The target is a DUF306 domain-containing protein from Mucispirillum, and the binder is a nanobody, numbered sequentially along the chain shown.

Target sequence: MKKLILSAVLLSLFIFGCKAGNMEEVINKKEYRLATNPKITIGFDNGSVFGSSGVNSYTGSYSIKNGSITFGNMGSTMMMGLEEDMDNETKYLSSLKESLPVKLDKDNNLLIGEYLFIPREK

Starting nanobody, the first parent: QVQLQESGGGLVQPGGSLRLSCAASGSSISDLSMGWYRQAPGKQRELVAAIYPDGSTNYADSVKGRFTISRDNAKNTVYLQMNSLKPEDTAVYYCTARDFGRPSWYWGQGTQVTVSS

Computed backbone of the complex, before any changes:
């Protein structure tokens, strides 16, 4: 069920994602949690990215160009934790080394590559 | 690639001591997070102790005060001193290393520790 919803959301996002101001303005000062694993989070602050990768905190820089997000200068804490969390964290952080498509849907969920991020409510 | 080889496991009576060694090759451990995990039969692998590049350490509550992790960067080796051993410490002990410059981590083959009267 979620896979089909994700596919429909991806199609919708393409039409909306280039509308009204730039995406960077929309996501700035906001934080998101990963739909499939809420221990993983991402936040944006004036060109900086930060979050939890499950076991560790990470920070870095980001830029958005032509519908893609690229991360740089990534650093993280170096704690060890539960094996499953470490495996998920490693997979997530590894994926951020590539430039990834980035889109917003009509509900302001943030899709980065295959990762669907849900806004965190304050 | 980092390769890790544990040694020092064995059979010991309750209250006894063992010292595990983890020899690393393929890369220096000085900038790595190093740790020991253990797996008892039918259980998930759990963190026992970790030592970080800045020298700080972390221990599972069940082993605090009894186990000490240390490392010798010149010998590229990490140690786990296990004192006051209990039957619940019986497990396969694995050395692990994490390099956050490469988002992956490495495991040794494991060494059996059996605490039994």
């Amino acid at each position: 069920m979620k896979k089909l919803i994700l596919s429909a959301v991806l199609l919708s996002l393409f039409i909306f994602g280039c509308k009204a101001g730039n995406m960077e303005e929309v996501i700035n000062k906001k934080e998101y949690r990963l739909a499939t694993n809420p221990k993983i989070t991402i936040g944006f602050d004036n060109g900086s990215v930060f979050g939890s990768s499950g076991v560790n905190s990470y920070t870095g820089s980001y830029s958005i160009k032509n519908g893609s997000i690229t991360f740089g200068n990534m650093g993280s804490t170096m704690m060890m934790g539960l094996e499953e969390d470490m495996d998920n964290e490693t997979k997530y952080l590894s994926s951020l080394k590539e430039s990834l498509p980035v889109k917003l849907d009509k509900d302001n969920n943030l899709l980065i590559g295959e990762y669907l991020f849900i806004p965190r409510e304050k | 690639q980092v390769q890790l080889q544990e040694s020092g496991g064995g059979l010991v009576q309750p209250g006894g001591s063992l010292r595990l060694s983890c020899a690393a090759s393929g890369s220096s451990i000085s900038d790595l997070s190093m740790g020991w995990y253990r797996q008892a039969p039918g259980k998930q692998r759990e963190l026992v102790a970790a030592i970080y590049p800045d020298g700080s350490t972390n221990y599972a509550d069940s082993v605090k005060g009894r186990f000490t992790i240390s490392r010798d960067n010149a010998k590229n080796t990490v140690y786990l001193q296990m004192n006051s051993l209990k039957p619940e410490d019986t497990a396969v002990y694995y050395c692990t290393a994490r390099d956050f410059g490469r988002p992956s981590w490495y495991w040794g083959q494991g060494t059996q520790v059996t605490v039994s009267s």

Every structure and every outcome below was computed, with binding judged from a model's own view of the interface; nothing was measured in a laboratory.

Introduced into the binder, D31E/A97G gave a predicted affinity that was conserved, so the parent stayed as it was. Asp31, in CDR1, had only grazed the target's Met78, and Glu31 did the same. Ala97, in CDR3, had touched Met80 lightly, as did Gly97. The binder's Pro103 lost its packing on Lys97, with no visible cost. The first substitution kept the negative charge and the second removed only a methyl group, which probably explains why so little changed.

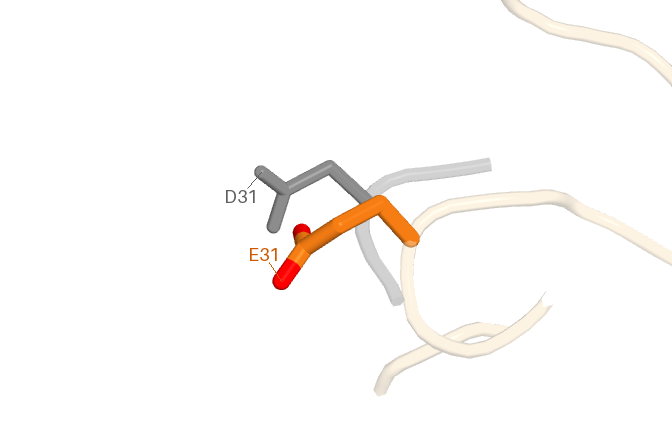
D31E, with the old side chain in gray and the new one in orange; target residues are blue in these close-ups, but none lies near enough to be drawn here. Dashes in these pictures mark polar contacts in a single prediction; some don't hold up in repeat predictions, and the text doesn't count them.

With D31N/S33L/R98L adopted, the target was predicted to be held more weakly, and the parent was kept. In the parent, the side chain of Ser33, in CDR1, hydrogen-bonded to the backbone of Met78. Arg98, in CDR3, packed on Met86 and Glu89, formed a salt bridge with Glu89 and hydrogen-bonded to Thr90. The model could not place the variant with confidence, so its new contacts cannot be read. Leucine has neither charge nor hydrogen-bonding group, so it could replace neither set of polar contacts, a likely part of the loss.

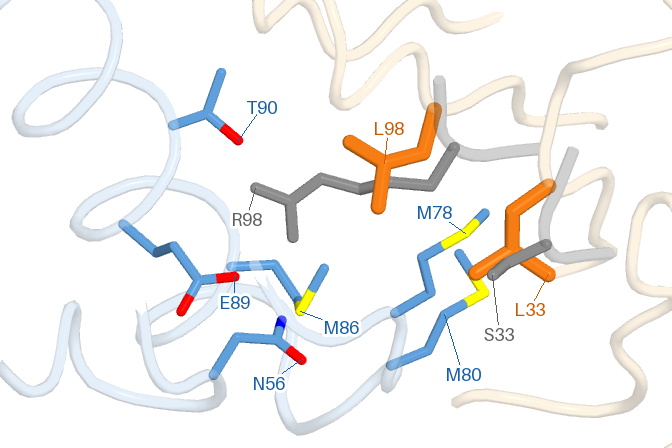
S33L and R98L, with Asn56, Met78, Met80, Met86, Glu89 and Thr90 of the target.

In the modelled complex, the Y52N/R98G/F100Y variant bound less favorably than the parent, which was retained. Tyr52, in CDR2, had packed on Met78 and Met79, and Phe100, in CDR3, on Asn56 and Met78. Again the variant's placement was uncertain. Glycine at 98 removed the whole side chain that had met Glu89, which may have contributed, but three simultaneous substitutions cannot be told apart.

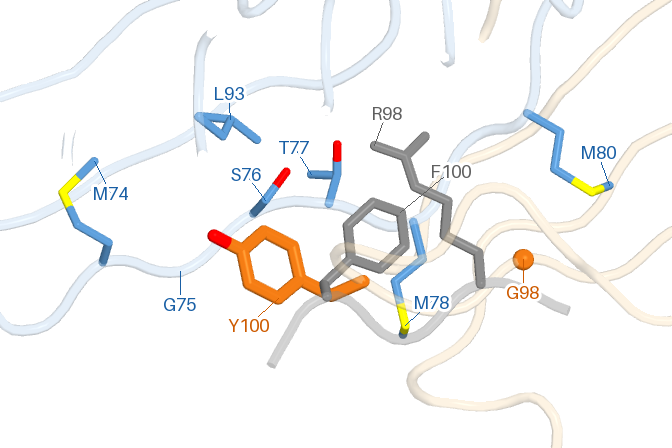
F100Y and R98G, with Met74, Gly75, Ser76, Thr77, Met78, Met80 and Leu93 of the target.

Introduced into the binder, S33E/P53L gave a predicted affinity that was compromised; neither substitution was carried forward. Ser33 had its hydrogen bond to the Met78 backbone, and Pro53, in CDR2, packed on the same methionine. No reliable pose emerged for the variant. A larger, negatively charged glutamate probably suited this methionine-rich surface poorly, though leucine at 53 may have mattered too.

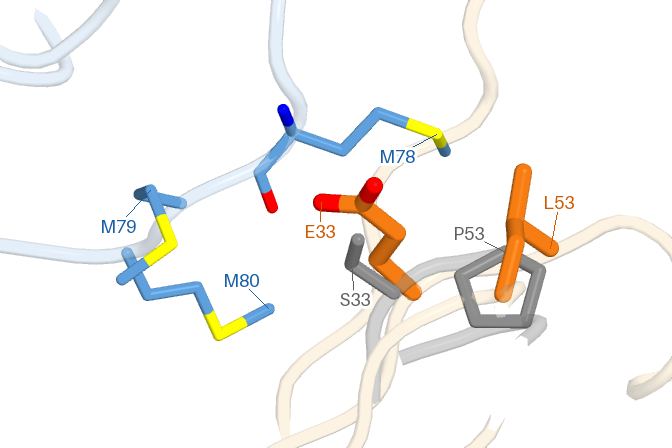
S33E and P53L laid onto the earlier design's pose, near Met78, Met79 and Met80 of the target.

With P53I/F100V adopted, the target was predicted to be held more weakly, and the parent again stood. Pro53 and Phe100 had both packed on Met78, with Phe100 also reaching Asn56. Both replacements were nonpolar, like the originals, so greasy character alone was apparently not enough. With the variant's pose unsettled, the contacts do not show which substitution did the harm.

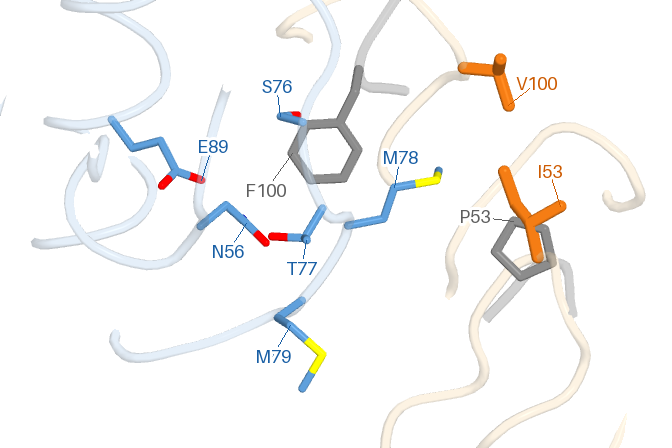
F100V and P53I laid onto the earlier design's pose, near Asn56, Ser76, Thr77, Met78, Met79 and Glu89 of the target.

In the modelled complex, the S33Y/R98A variant bound less favorably than the parent, which was left unchanged. Ser33 had been bonded to the Met78 backbone, and Arg98 had engaged Met86, Glu89 and Thr90. Alanine is short and uncharged, so it could not have kept the salt bridge to Glu89; that is a plausible cause, although the variant was not confidently placed and tyrosine at 33 changed as well.

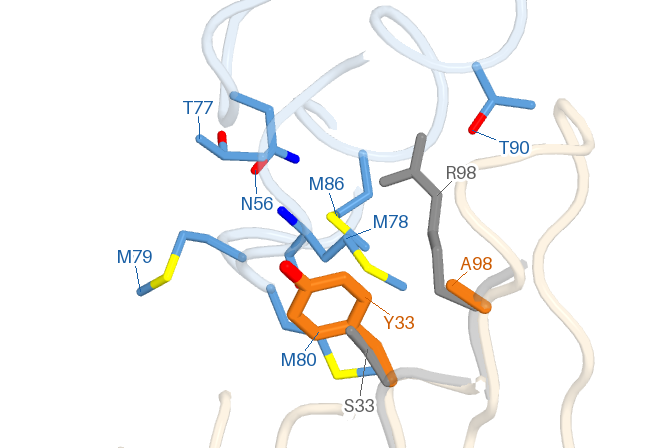
R98A and S33Y laid onto the earlier design's pose, near Asn56, Thr77, Met78, Met79, Met80, Met86 and Thr90 of the target.

Introduced into the binder, S33W/F100R/W105T gave a predicted affinity that was compromised, and the parent remained. Besides the roles of Ser33 and Phe100 already described, Trp105, in CDR3, had packed on Glu83 and Met86 and hydrogen-bonded to Asp87. Threonine is far smaller than tryptophan and would be expected to cover less of that surface. The model settled on no dependable arrangement, and the three effects cannot be separated.

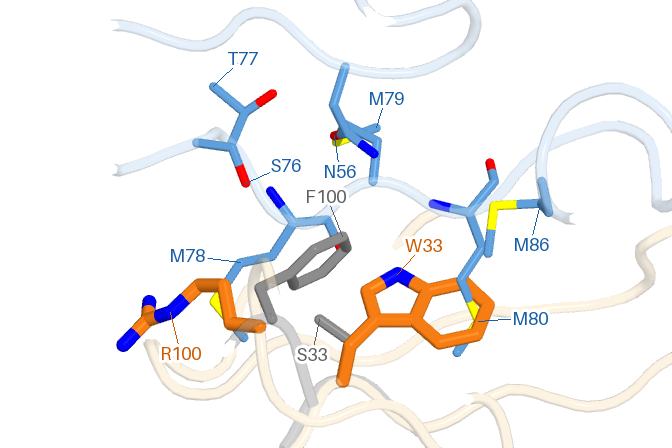
F100R and S33W laid onto the earlier design's pose, near Asn56, Ser76, Thr77, Met78, Met79, Met80 and Met86 of the target.

With S33Y/F100W/S104I adopted, the target was predicted to be held more weakly, so none of the three was kept. Ser104, in CDR3, had made only slight contact with Thr90; the other two positions both faced Met78. Tyrosine retains a hydroxyl group, so its greater size is the likelier problem at 33. That remains an inference, since the variant's pose was not trustworthy.

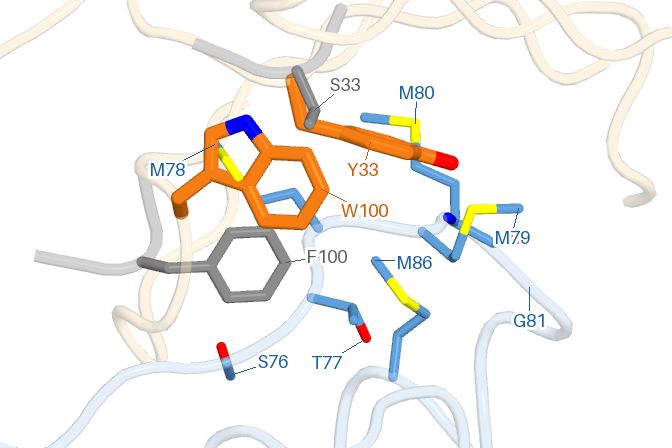
F100W and S33Y laid onto the earlier design's pose, near Ser76, Thr77, Met78, Met79, Met80, Gly81 and Met86 of the target.

In the modelled complex, the G35Y/S104T variant bound less favorably than the parent, which was retained. Gly35, in CDR1, had sat lightly against Met80, and Ser104 against Thr90. S104T was a modest change, whereas G35Y put a large ring where there had been no side chain. Crowding is therefore a reasonable suspicion, but the uncertain pose cannot confirm it.

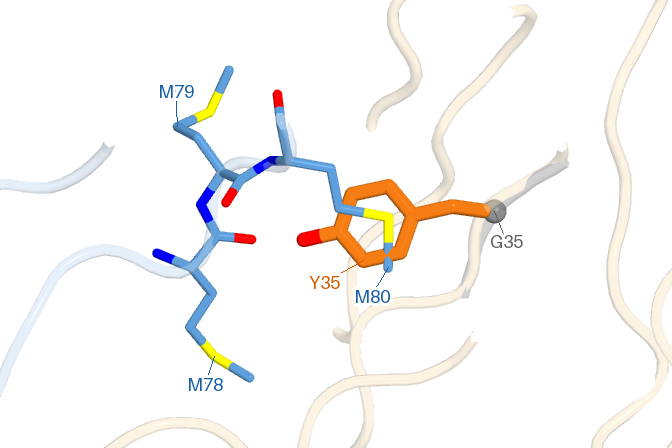
G35Y laid onto the earlier design's pose, near Met78, Met79 and Met80 of the target.

Introduced into the binder, Y52V/R98K gave a predicted affinity that was improved, and both substitutions entered the parent. Val52 touched Met78 and Met79 more lightly than Tyr52 had. Lys98 still packed on Met86 and hydrogen-bonded to Thr90, but the contacts to Glu89 were gone. Elsewhere, Leu47 gained packing on Gly81, while Phe100 lost Asn56 and Pro103 lost Lys97. Lysine preserved the positive charge, which may be why it was tolerated; the contacts do not explain the gain itself.

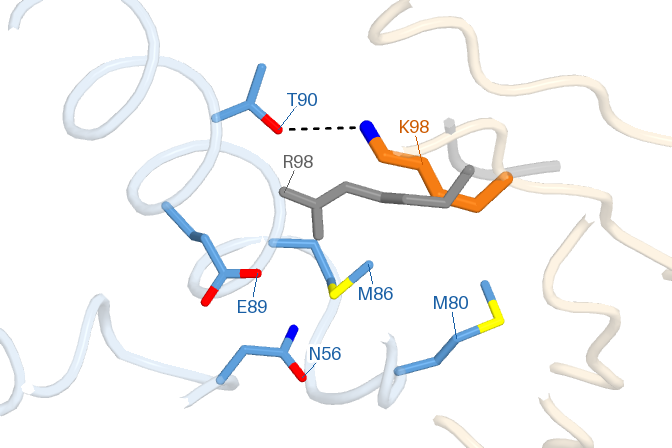
R98K, with Asn56, Met80, Met86, Glu89 and Thr90 of the target.

With A50F/F100W adopted, the target was predicted to be held far more weakly, and the parent was unchanged. Ala50, in CDR2, had packed on Met80, and Phe100 now packed on Met78 and Met86. Both replacements were larger, Phe50 dramatically so, and overcrowding is a likely reason. The variant could not be placed confidently.

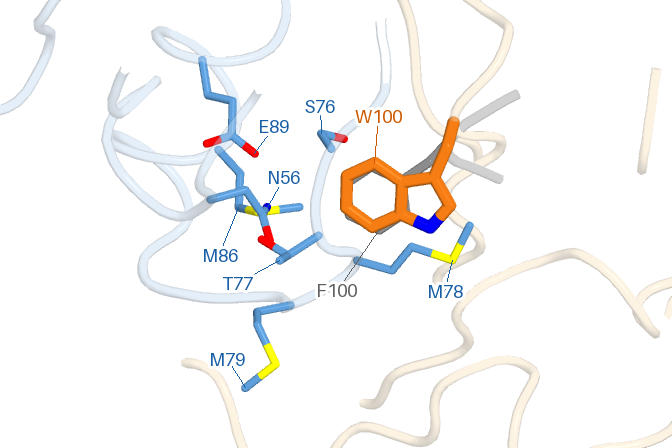
F100W, with Asn56, Ser76, Thr77, Met78, Met79, Met86 and Glu89 of the target.

In the modelled complex, the D31T/S33A/V52I variant bound less favorably than the parent, which was kept. This time the pose could be read. Ala33 lost the hydrogen bond to the Met78 backbone and only brushed Met80, while Thr31 had no steady contact. Ile52 did pack on Met78, and the backbone of Gly101 hydrogen-bonded to Lys97, but Leu47 lost Gly81 and Lys98 lost Met86. Alanine has no hydroxyl, so the missing bond at 33 probably contributed.

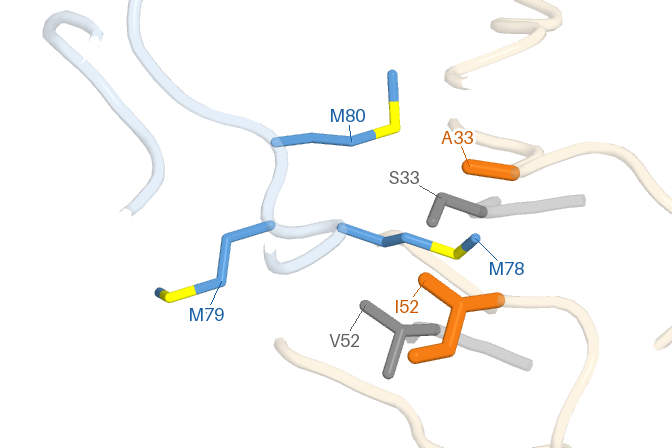
S33A and V52I, with Met78, Met79 and Met80 of the target.

Introduced into the binder, S33T/G101Y gave a predicted affinity that was improved, and both substitutions were carried forward. Thr33 kept the hydrogen bond to the Met78 backbone and the packing on Met80, as its hydroxyl would allow. Tyr101, in CDR3, made light contact with Met78 and Lys97, where Gly101 had made none that was steady. These changes are too small to account for the gain or to divide it between the two.

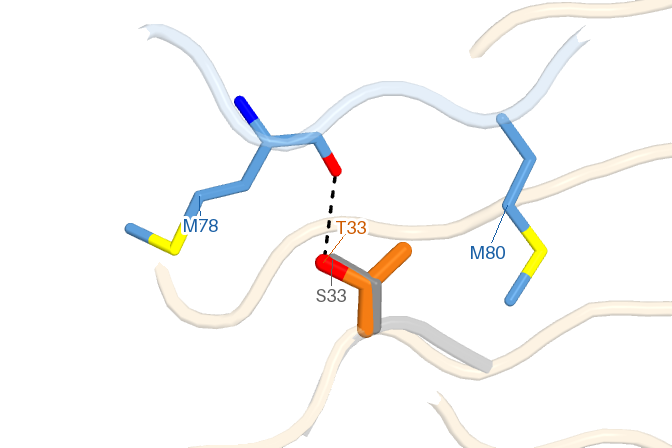
S33T, with Met78 and Met80 of the target.

With N58L/T96V adopted, the target was predicted to be held far more weakly, and neither substitution was retained. The side chain of Asn58, in CDR2, had hydrogen-bonded to the Met80 backbone; Leu58 packed on Met79 instead. In CDR3, Val96 packed on Met80 more firmly than Thr96 had. Meanwhile Leu47 lost Gly81 and Lys98 lost its hydrogen bond to Thr90. Leucine cannot form the bond asparagine made, so exchanging polar contacts for greasy ones was probably a poor trade here.

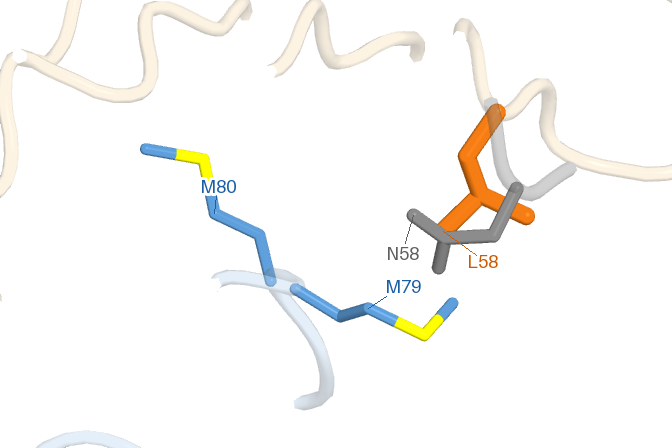
N58L, with Met79 and Met80 of the target.

In the modelled complex, the T33S/V52Y/F100Q variant bound far more favorably than the parent and replaced it. Two of the substitutions restored starting residues. Ser33 kept the hydrogen bond to the Met78 backbone, and Tyr52 packed on Met79. Gln100 still packed on Met78, and its backbone now hydrogen-bonded to the backbone of Ser76. The whole pose shifted: Tyr37 gained Met86, and Arg45 gained packing and a backbone hydrogen bond to Glu83, while Leu47 lost Gly81, Asn58 lost its bond to Met80 and Lys98 lost Met86. The new contacts around Glu83 and Ser76 may underlie the gain, but no single substitution can claim it.

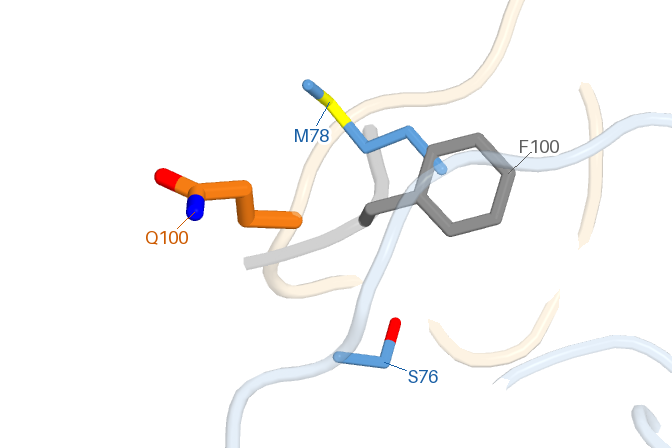
F100Q, with the old binder laid onto the new pose, near Ser76 and Met78 of the target.

Introduced into the binder, P103Y/W105F gave a predicted affinity that was severely compromised, so the parent stood. Pro103, in CDR3, had packed on Leu93, Ser94 and Lys97, with a backbone hydrogen bond to Thr90. Tyr103 kept that packing and added Met74, but its backbone bonded to Ser94 instead. Trp105 had packed on Val55, Met80, Met86 and Glu89 and hydrogen-bonded to the Met79 backbone; Phe105 kept only Met80 and Met86. Phenylalanine is smaller and has no hydrogen-bonding group in its side chain, a likely part of the loss. Tyr37, Arg45 and Ala50 also lost contacts, though Trp107 gained packing on Glu83.

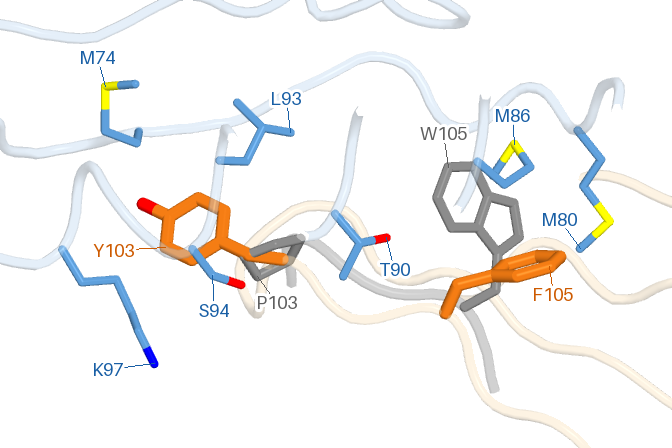
P103Y and W105F, with Met74, Met80, Met86, Thr90, Leu93, Ser94 and Lys97 of the target.

The best design overall was therefore the parent from before this last variant. It differs from the starting nanobody by R98K/F100Q/G101Y and was predicted to bind far better.

Final nanobody: QVQLQESGGGLVQPGGSLRLSCAASGSSISDLSMGWYRQAPGKQRELVAAIYPDGSTNYADSVKGRFTISRDNAKNTVYLQMNSLKPEDTAVYYCTAKDQYRPSWYWGQGTQVTVSS

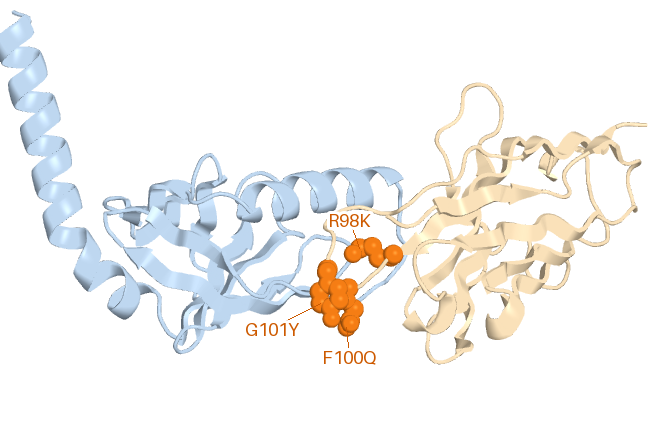
The whole final complex, with the target in pale blue, the binder in pale orange, and the side chains that differ from the start, at 98, 100 and 101, as orange spheres.

What this target seems to want is a binder that settles closely over its methionines, chiefly Met78, Met79, Met80 and Met86, while answering the polar and acidic groups around them. At 33, the predictions favor a small side chain with a hydroxyl, serine or threonine; alanine and the bulky or charged replacements all appeared in weaker designs. At 98 they favor a positive charge, with lysine in the best design and glycine, alanine and leucine only in weaker ones. At 105 they favor tryptophan, since both threonine and phenylalanine came with losses.

Position 100 is subtler. Glutamine belongs to the best design, while tyrosine, valine, arginine and tryptophan accompanied losses, yet glutamine was never tested alone. Position 52 accepted either tyrosine or valine in improving designs. Small residues at 35 and 50, and proline at 53 and 103, look worth keeping, though every test there was coupled to another substitution. Asn58 is less certain: its replacement came with a large loss, but the best pose does without its hydrogen bond. Arg45, never varied, meets Glu83 with a matching charge and seems sensible to preserve. Above all, the predictions advise against forcing bulk into the tight positions beside the methionines, or giving up polar contacts merely for more greasy surface.